Minibinder design against the host cell division inhibitor Icd-like protein

The target is the host cell division inhibitor Icd-like protein from Enterobacterales, or possibly one domain of it.

Target sequence: MSTIHTQTHSQFIWLFLAVRRSDLRDKPHRRQVTAPDYQTARRLIARDFVAAFAGRMPSGTLPH

Starting binder sequence: NEDEEFTPEERAIIREALRRARRLLIRGLRRARRLGRSPHREILRVKIRVSRLLRRRGADPRRVGERVDDRIDEIAEEIAAAQ

Co-folded model of the target and the binder:
């Protein structure tokens, strides 16, 4: 039985403008998150940061 | 059931916060578009103000903040699609 290889994964670099929830008076900073989709990227930072989407770039990194 | 994630009190606070968020987004996104500025700073500004409102009203931003921020993003997309 042969193994089927599919390239269904793409990683993107998600850009956010973000402020820590613990310090809302801080200046917004850009943060980058590498993830396959927006929901995953949002989940990675949402607990600790108030963030707004600021862009998406293709990732040049190959998965291991 | 959807209503078991948050208490009735939390839901009332969230509803008030999202009404305010919608008004702020309509004005802020329109202004950003008119001035050729990024909408992302306006969305962030709204999220920060709403987070302060949640805390002022006694809701824990770490408990409700992710859901509220997601709703703000959805509302911003709705407004952009309507413009």
């Amino acid at each position: 039985m042969s193994t089927i290889h599919t390239q269904t994964h793409s990683q993107f670099i998600w850009l956010f403008l973000a402020v820590r929830r613990s310090d809302l008076r801080d200046k917004p900073h850009r943060r980058q998150v590498t993830a396959p989709d927006y929901q995953t990227a949002r989940r990675l930072i949402a607990r600790d940061f108030v963030a707004a989407f600021a862009g998406r770039m293709p990732s040049g990194t190959l998965p291991h | 059931n959807e209503d078991e994630e948050f208490t009735p009190e939390e839901r009332a606070i969230i509803r008030e916060a999202l009404r305010r968020a919608r008004r702020l987004l309509i004005r802020g996104l329109r202004r950003a578009r008119r001035l050729g500025r990024s909408p992302h700073r306006e969305i962030l500004r709204v999220k920060i103000r709403v987070s302060r409102l949640l805390r002022r009203r006694g809701a824990d931003p770490r408990r409700v903040g992710e859901r509220v921020d997601d709703r703000i993003d959805e509302i911003a997309e709705e407004i952009a699609a309507a413009q």

All structures and binding effects described here are computed, and none has been measured.

Round 1 makes the swap Asp69→Trp in helix 3 of the starting binder, which serves as the first baseline. Asp69 forms a salt bridge with target Arg21. The variant underperforms badly in silico and is dropped. Trp69 cannot be placed reliably, so its contacts are unknown, but trading a charge partner for a bulky neutral ring is a plausible cause.

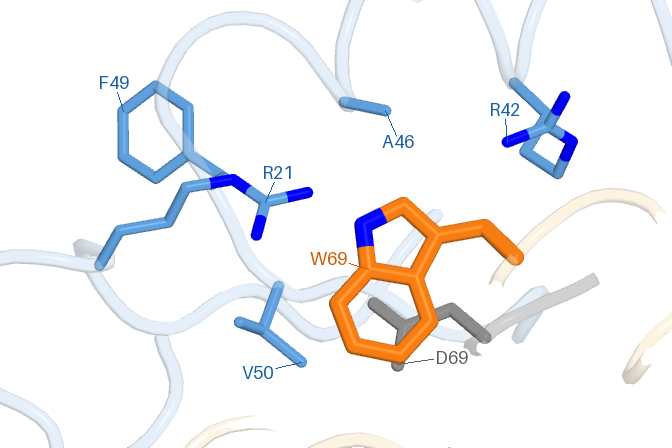
Asp69→Trp near target Arg21, Arg42 and Val50, with the old side chain in gray, the new one in orange and target residues in blue. The close-ups each come from a single predicted structure, whose polar contacts are dashed; a bond that most other predictions lack is treated as absent in the text.

Round 2 tries Lys47→Ile in binder helix 2. The lysine lies against target Val50 and Ala51, hydrogen-bonds to the Ala51 backbone and sits near the like charge of target Arg42. The predicted effect is negative, so lysine stays. Ile47 touches target Val50 and Ala52 but cannot make the hydrogen bond, and binder Asp70 loses its salt bridge to Arg42. These losses may outweigh any relief from charge repulsion.

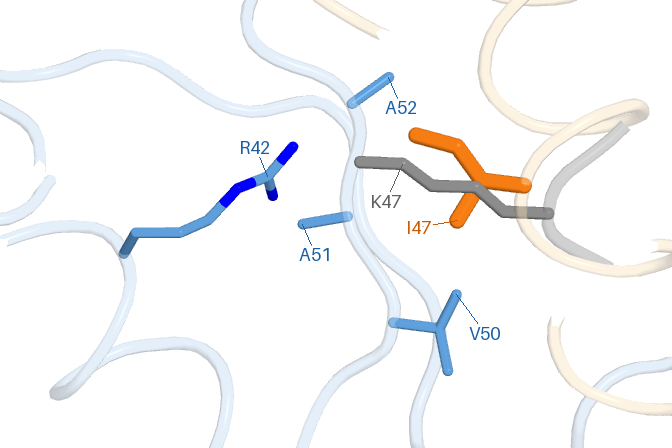
Lys47→Ile with target Arg42, Val50, Ala51 and Ala52.

In round 3 the swap is Glu66→Ile, at a helix 3 position that rests on target Ala46. The calculation strongly favors it, and it becomes the baseline. Ile66 still rests on Ala46, and a nonpolar side chain probably suits that methyl group better than a carboxylate, which is costly to shield from water. Elsewhere, binder Ser51 reaches target Leu24, the Pro61 backbone hydrogen-bonds to target Arg21, and Arg62 bonds to the backbone of target Arg47.

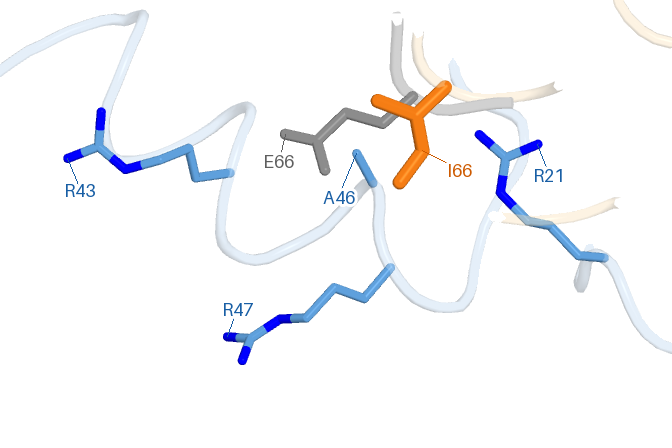
Glu66→Ile with target Arg43, Ala46 and Arg47.

Round 4 tests Ser51→Tyr in helix 2, where the serine touches target Leu24. This is predicted to be very harmful and is discarded. Tyr51 spreads across target Arg21, Leu24 and Val50, but the binder loses the links from His40 to target Phe53, Pro61 to Arg21 and Arg62 to target Asp48. The ring may be too large for the space, shifting the binder as it makes its own contacts.

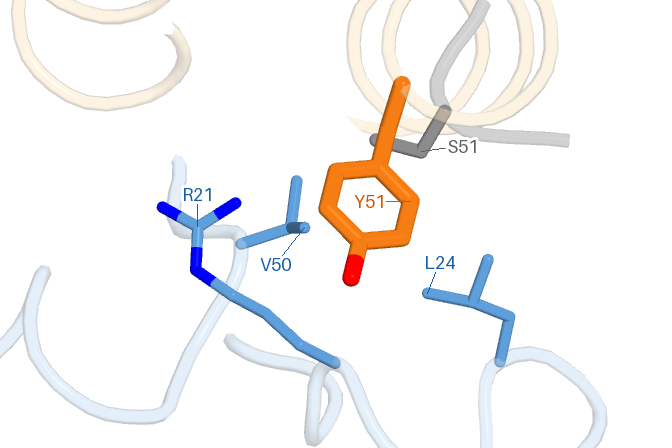
Ser51→Tyr with target Arg21, Leu24 and Val50.

Round 5 introduces Arg52→Asn in helix 2, replacing a side chain that only grazes target Leu24 and Arg25. The predicted effect is neutral, and the baseline stands. Asn52 just brushes Leu24, which suggests a position too peripheral for length or charge to matter much.

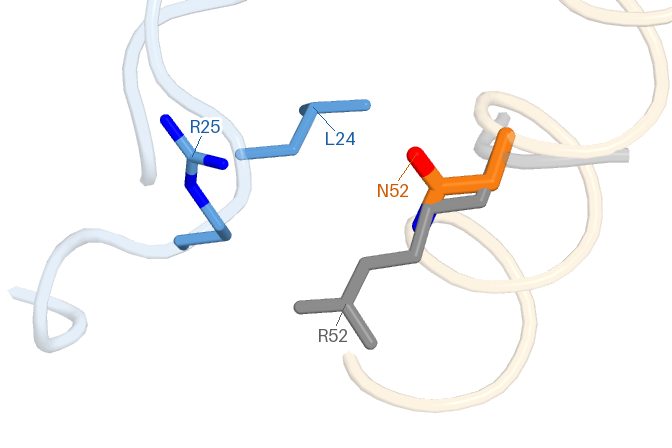
Arg52→Asn with target Leu24 and Arg25.

Round 6 returns to the aspartate paired with target Arg21, this time with Asp69→Thr. The calculation strongly disfavors the swap, and Asp69 remains. Thr69 hydrogen-bonds to Arg21, but a neutral hydroxyl is apparently a poor substitute for a salt bridge. Together with the tryptophan result, this points to a need for negative charge at this position.

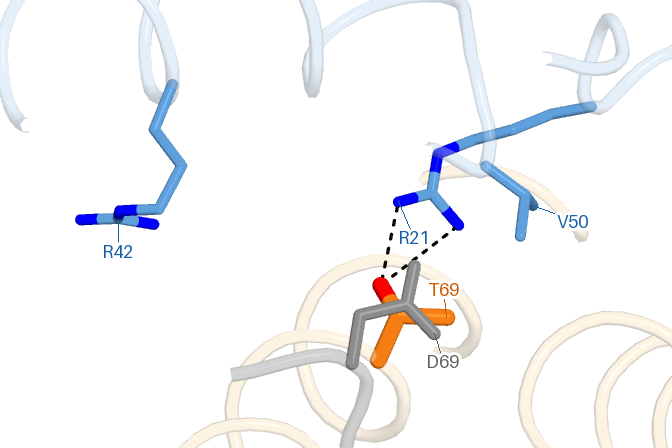
Asp69→Thr with target Arg21, Arg42 and Val50.

The swap in round 7 is His40→Phe. This helix 2 histidine lies against target Phe53 and Ala54 and hydrogen-bonds to the Phe53 backbone. The change is predicted to be harmless, though with no gain it is not kept. Phe40 covers the same residues without the hydrogen bond, so either ring packing matters most here or the more hydrophobic ring makes up for the lost bond.

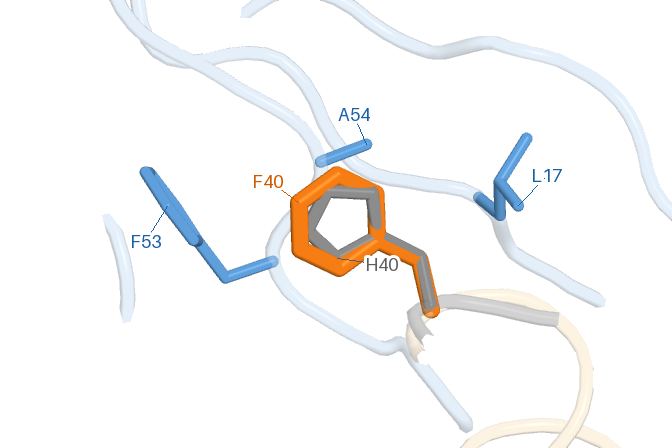
His40→Phe with target Leu17, Phe53 and Ala54.

Round 8 takes the arginine that skims target Leu24 and Arg25 and makes the swap Arg52→Leu. The variant performs on a par with the baseline in silico and is set aside. Leu52 does settle against Leu24, but a nonpolar contact at the edge of the interface seems to be worth little.

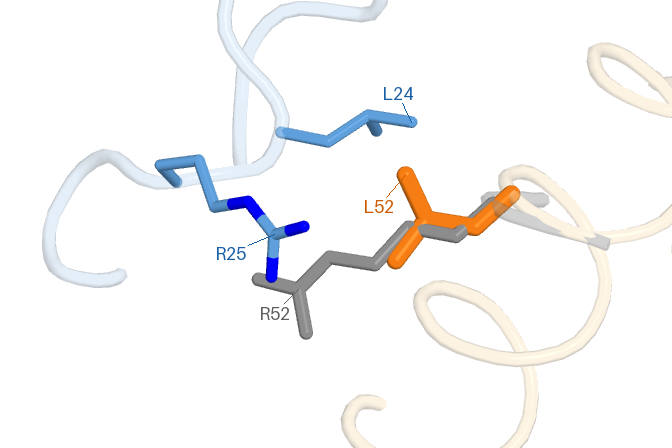
Arg52→Leu with target Leu24 and Arg25.

Round 9 tries Lys47→Arg. In the baseline, the lysine touches target Val50, bonds to the backbone of target Ala51 and lies close to target Arg42. The variant underperforms in silico, so lysine is retained. The new arginine keeps all of these interactions, but nearby, binder His40 loses its hold on the Phe53 backbone and Ala54, and binder Ile43 leaves target Ala52. The larger guanidinium group may push this part of helix 2 off the target strand.

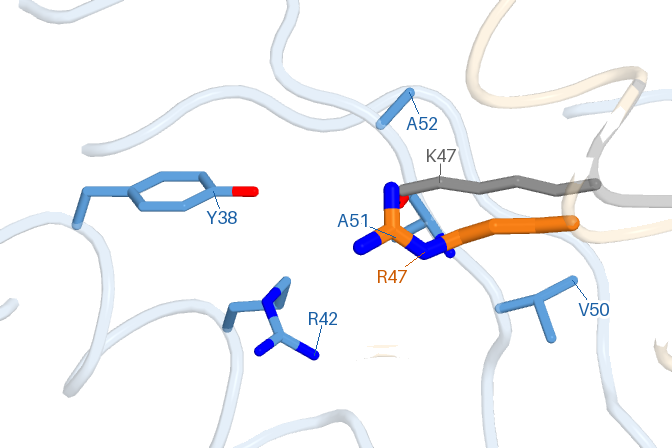
Lys47→Arg with target Tyr38, Arg42, Val50, Ala51 and Ala52.

In round 10, Ile66→Met replaces the side chain that sits on target Ala46. The swap is predicted to be harmful and is not adopted. Met66 still meets Ala46, while binder Ser51 slips away from target Leu24. The contacts explain little, although flexible methionine may fit less snugly than compact, branched isoleucine.

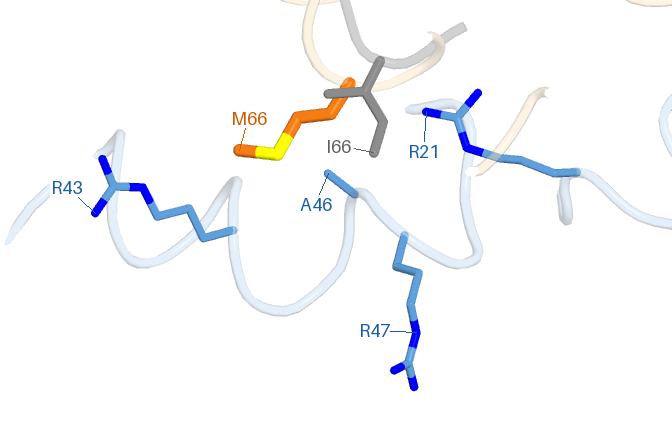
Ile66→Met with target Arg43, Ala46 and Arg47.

Round 11 changes the same contact with target Ala46 through Ile66→Asn. The predicted effect is strongly negative, and isoleucine stays. Asn66 touches Ala46 and adds a hydrogen bond to target Arg42, but binder Ser51, Pro61 and Arg62 each lose a contact. Both polar residues seen here, glutamate and asparagine, fall far behind isoleucine, which suggests that this spot calls for a nonpolar group.

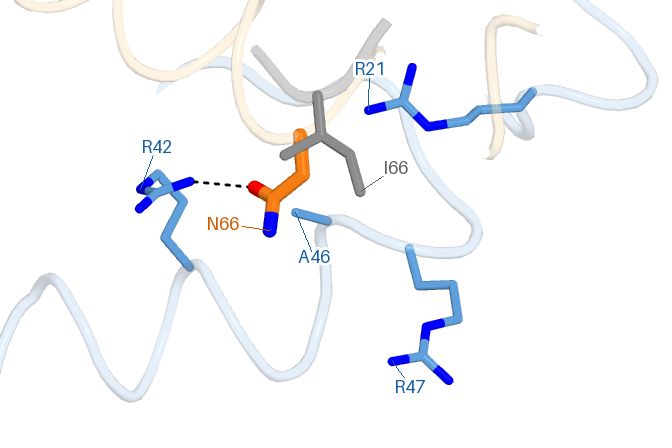
Ile66→Asn with target Arg21, Arg42, Ala46 and Arg47.

Round 12 applies Lys47→Asn to the lysine that contacts target Val50 and the Ala51 backbone near Arg42. The variant underperforms by a wide margin in silico and is dropped. Asn47 keeps the Val50 contact and the hydrogen bond, and binder Asp73 gains a salt bridge to Arg42. However, the links from binder His40 to target Phe53, Ser51 to Leu24 and Arg62 to Asp48 disappear. Neither keeping the bond nor removing the charge is enough, so lysine's long, slender shape may be what lets the surrounding contacts form.

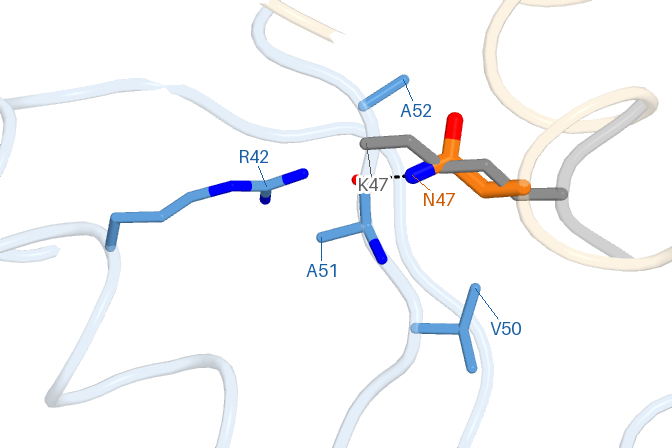
Lys47→Asn with target Arg42, Val50, Ala51 and Ala52.

Round 13 moves to helix 3 with Arg62→Gln. The arginine lies along target Arg47, hydrogen-bonds to its backbone and forms a salt bridge with target Asp48. The calculation shows no real preference, so the baseline is unchanged. Gln62 preserves both interactions with Arg47 and gives up the salt bridge. That bridge may be worth little, or its loss may be offset by removing a positive charge beside Arg47.

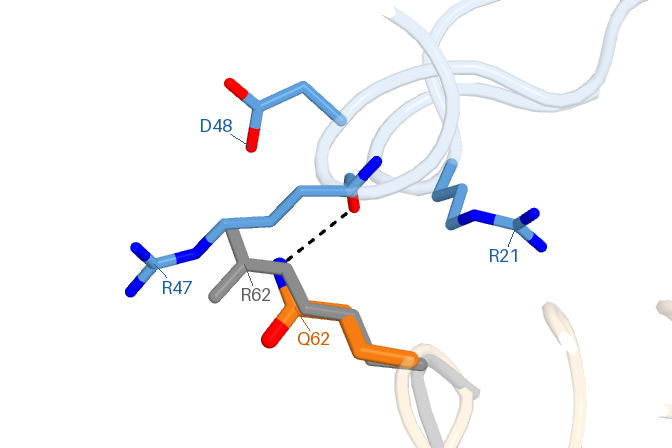
Arg62→Gln with target Arg21, Arg47 and Asp48.

Round 14 tests Asp69→Glu, again at the salt bridge with target Arg21. The variant outperforms the baseline in silico and takes its place. Glu69 pairs with both Arg21 and Arg42 of the target and also touches Val50, while binder Ser51 loosens from Leu24. The extra methylene probably lets the carboxylate reach both arginines, while keeping the charge that tryptophan and threonine lack.

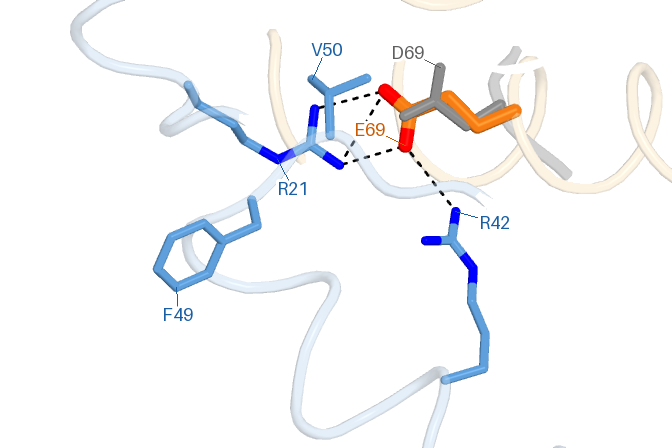
Asp69→Glu with target Arg21, Arg42, Phe49 and Val50.

In round 15, Arg55→Ala shortens a helix 2 side chain that hydrogen-bonds to the backbone of target Arg21. The swap is predicted to be harmless but brings no benefit, and it is not carried forward. Ala55 has no lasting contact with the target, so the arginine's bond to this loop appears to be dispensable.

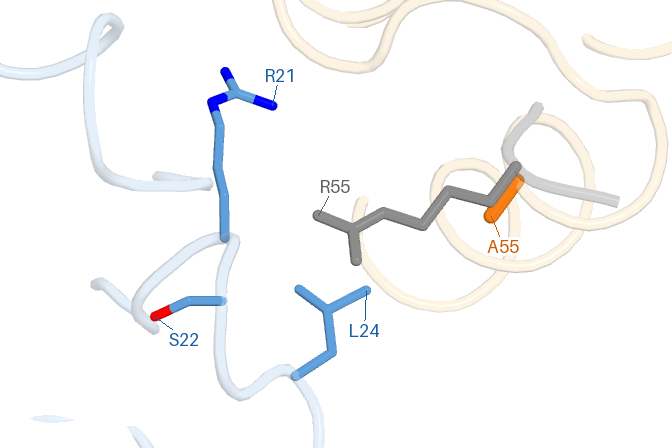
Arg55→Ala with target Arg21, Ser22 and Leu24.

Round 16 makes the swap Pro61→Lys in the binder loop before helix 3, where the proline's backbone hydrogen-bonds to target Arg21. The predicted effect is negligible, and proline stays. Lys61 makes no consistent contact, and binder Arg62 loses its salt bridge to target Asp48. As in round 13, the design seems to manage without that bridge.

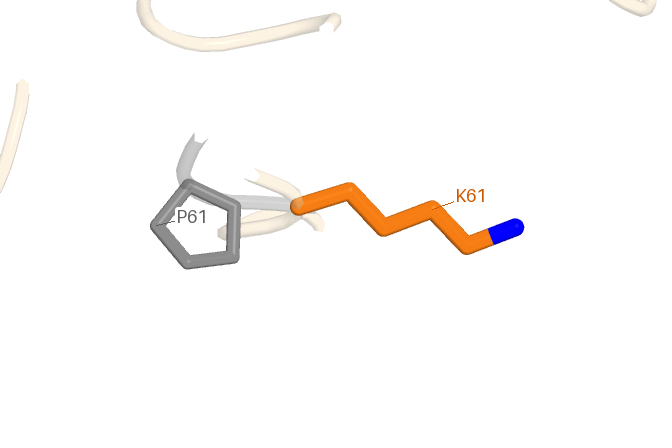
Pro61→Lys, with no target residue near enough to be drawn.

Round 17 tries Leu44→Phe in helix 2, where the leucine nestles among target Leu17, Pro28, Val50 and Ala51. The calculation neither favors nor disfavors it, so leucine is kept. Phe44 holds on to Leu17 and Pro28 and exchanges the others for target Ala18, Val19 and Ala52. Binder Ile48 shifts from Val19 to Val50, and binder Ile43 and Lys47 each lose a contact. The patch appears to accept the ring by rearranging, with gains and losses cancelling.

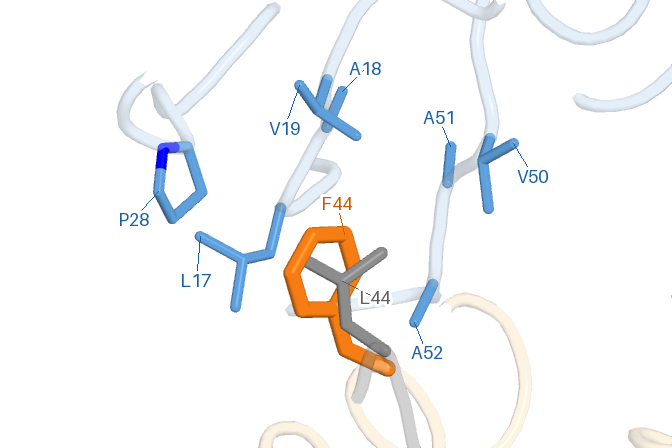
Leu44→Phe with target Leu17, Ala18, Val19, Pro28, Val50, Ala51 and Ala52.

The swap in round 18 is Ser51→Ala, at a serine that now makes only glancing contact with target Leu24 and Val50. The variant matches the baseline in silico and is not adopted. The new alanine rests against Leu24. Given the tyrosine result, small size probably matters more here than the hydroxyl does.

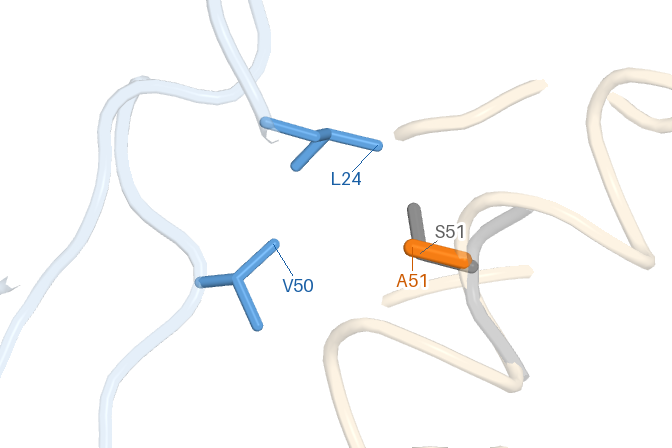
Ser51→Ala with target Leu24 and Val50.

The best design overall is the baseline from round 14, which carries Glu66→Ile and Asp69→Glu. It far outperforms the starting binder in silico, and its interface is modelled with confidence.

Best binder sequence: NEDEEFTPEERAIIREALRRARRLLIRGLRRARRLGRSPHREILRVKIRVSRLLRRRGADPRRVGIRVEDRIDEIAEEIAAAQ

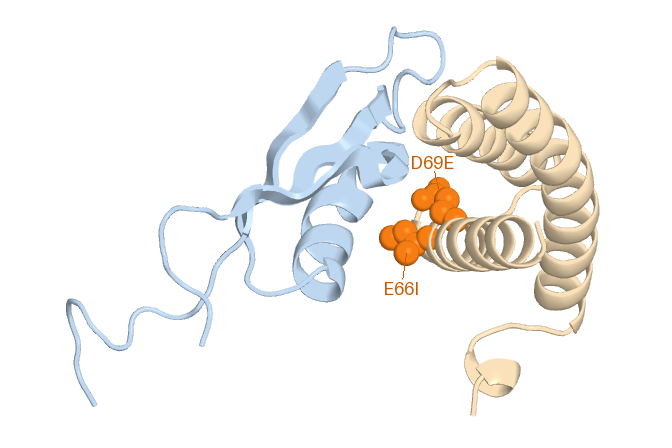
The whole final complex, with the target in pale blue, the binder in pale orange and the side chains that differ from the start as orange spheres.

For this target, the predictions favor a binder that covers its nonpolar surface and offers acidic groups to its arginines. On helix 3, position 66 does best with a compact hydrophobic side chain over target Ala46, with isoleucine ahead of methionine and far ahead of the polar residues tried. Position 69 calls for a negative charge, preferably a glutamate that reaches target Arg21 and Arg42. Binder Asp70 and Asp73 add modelled contacts to Arg42 and Tyr38, though neither is tested by a swap.

On helix 2, the calculation favors lysine at position 47, against target Val50 and the Ala51 backbone, despite the like charge nearby. Histidine or phenylalanine at 40 and leucine or phenylalanine at 44 serve about equally against the target's strands, and position 51 is best kept small. Binder positions 52, 55, 61 and 62 tolerate the swaps tried but gain nothing from them. The changes to avoid, by these predictions, are a neutral residue at 69, a polar one at 66, a bulky ring at 51, and isoleucine, arginine or asparagine at 47.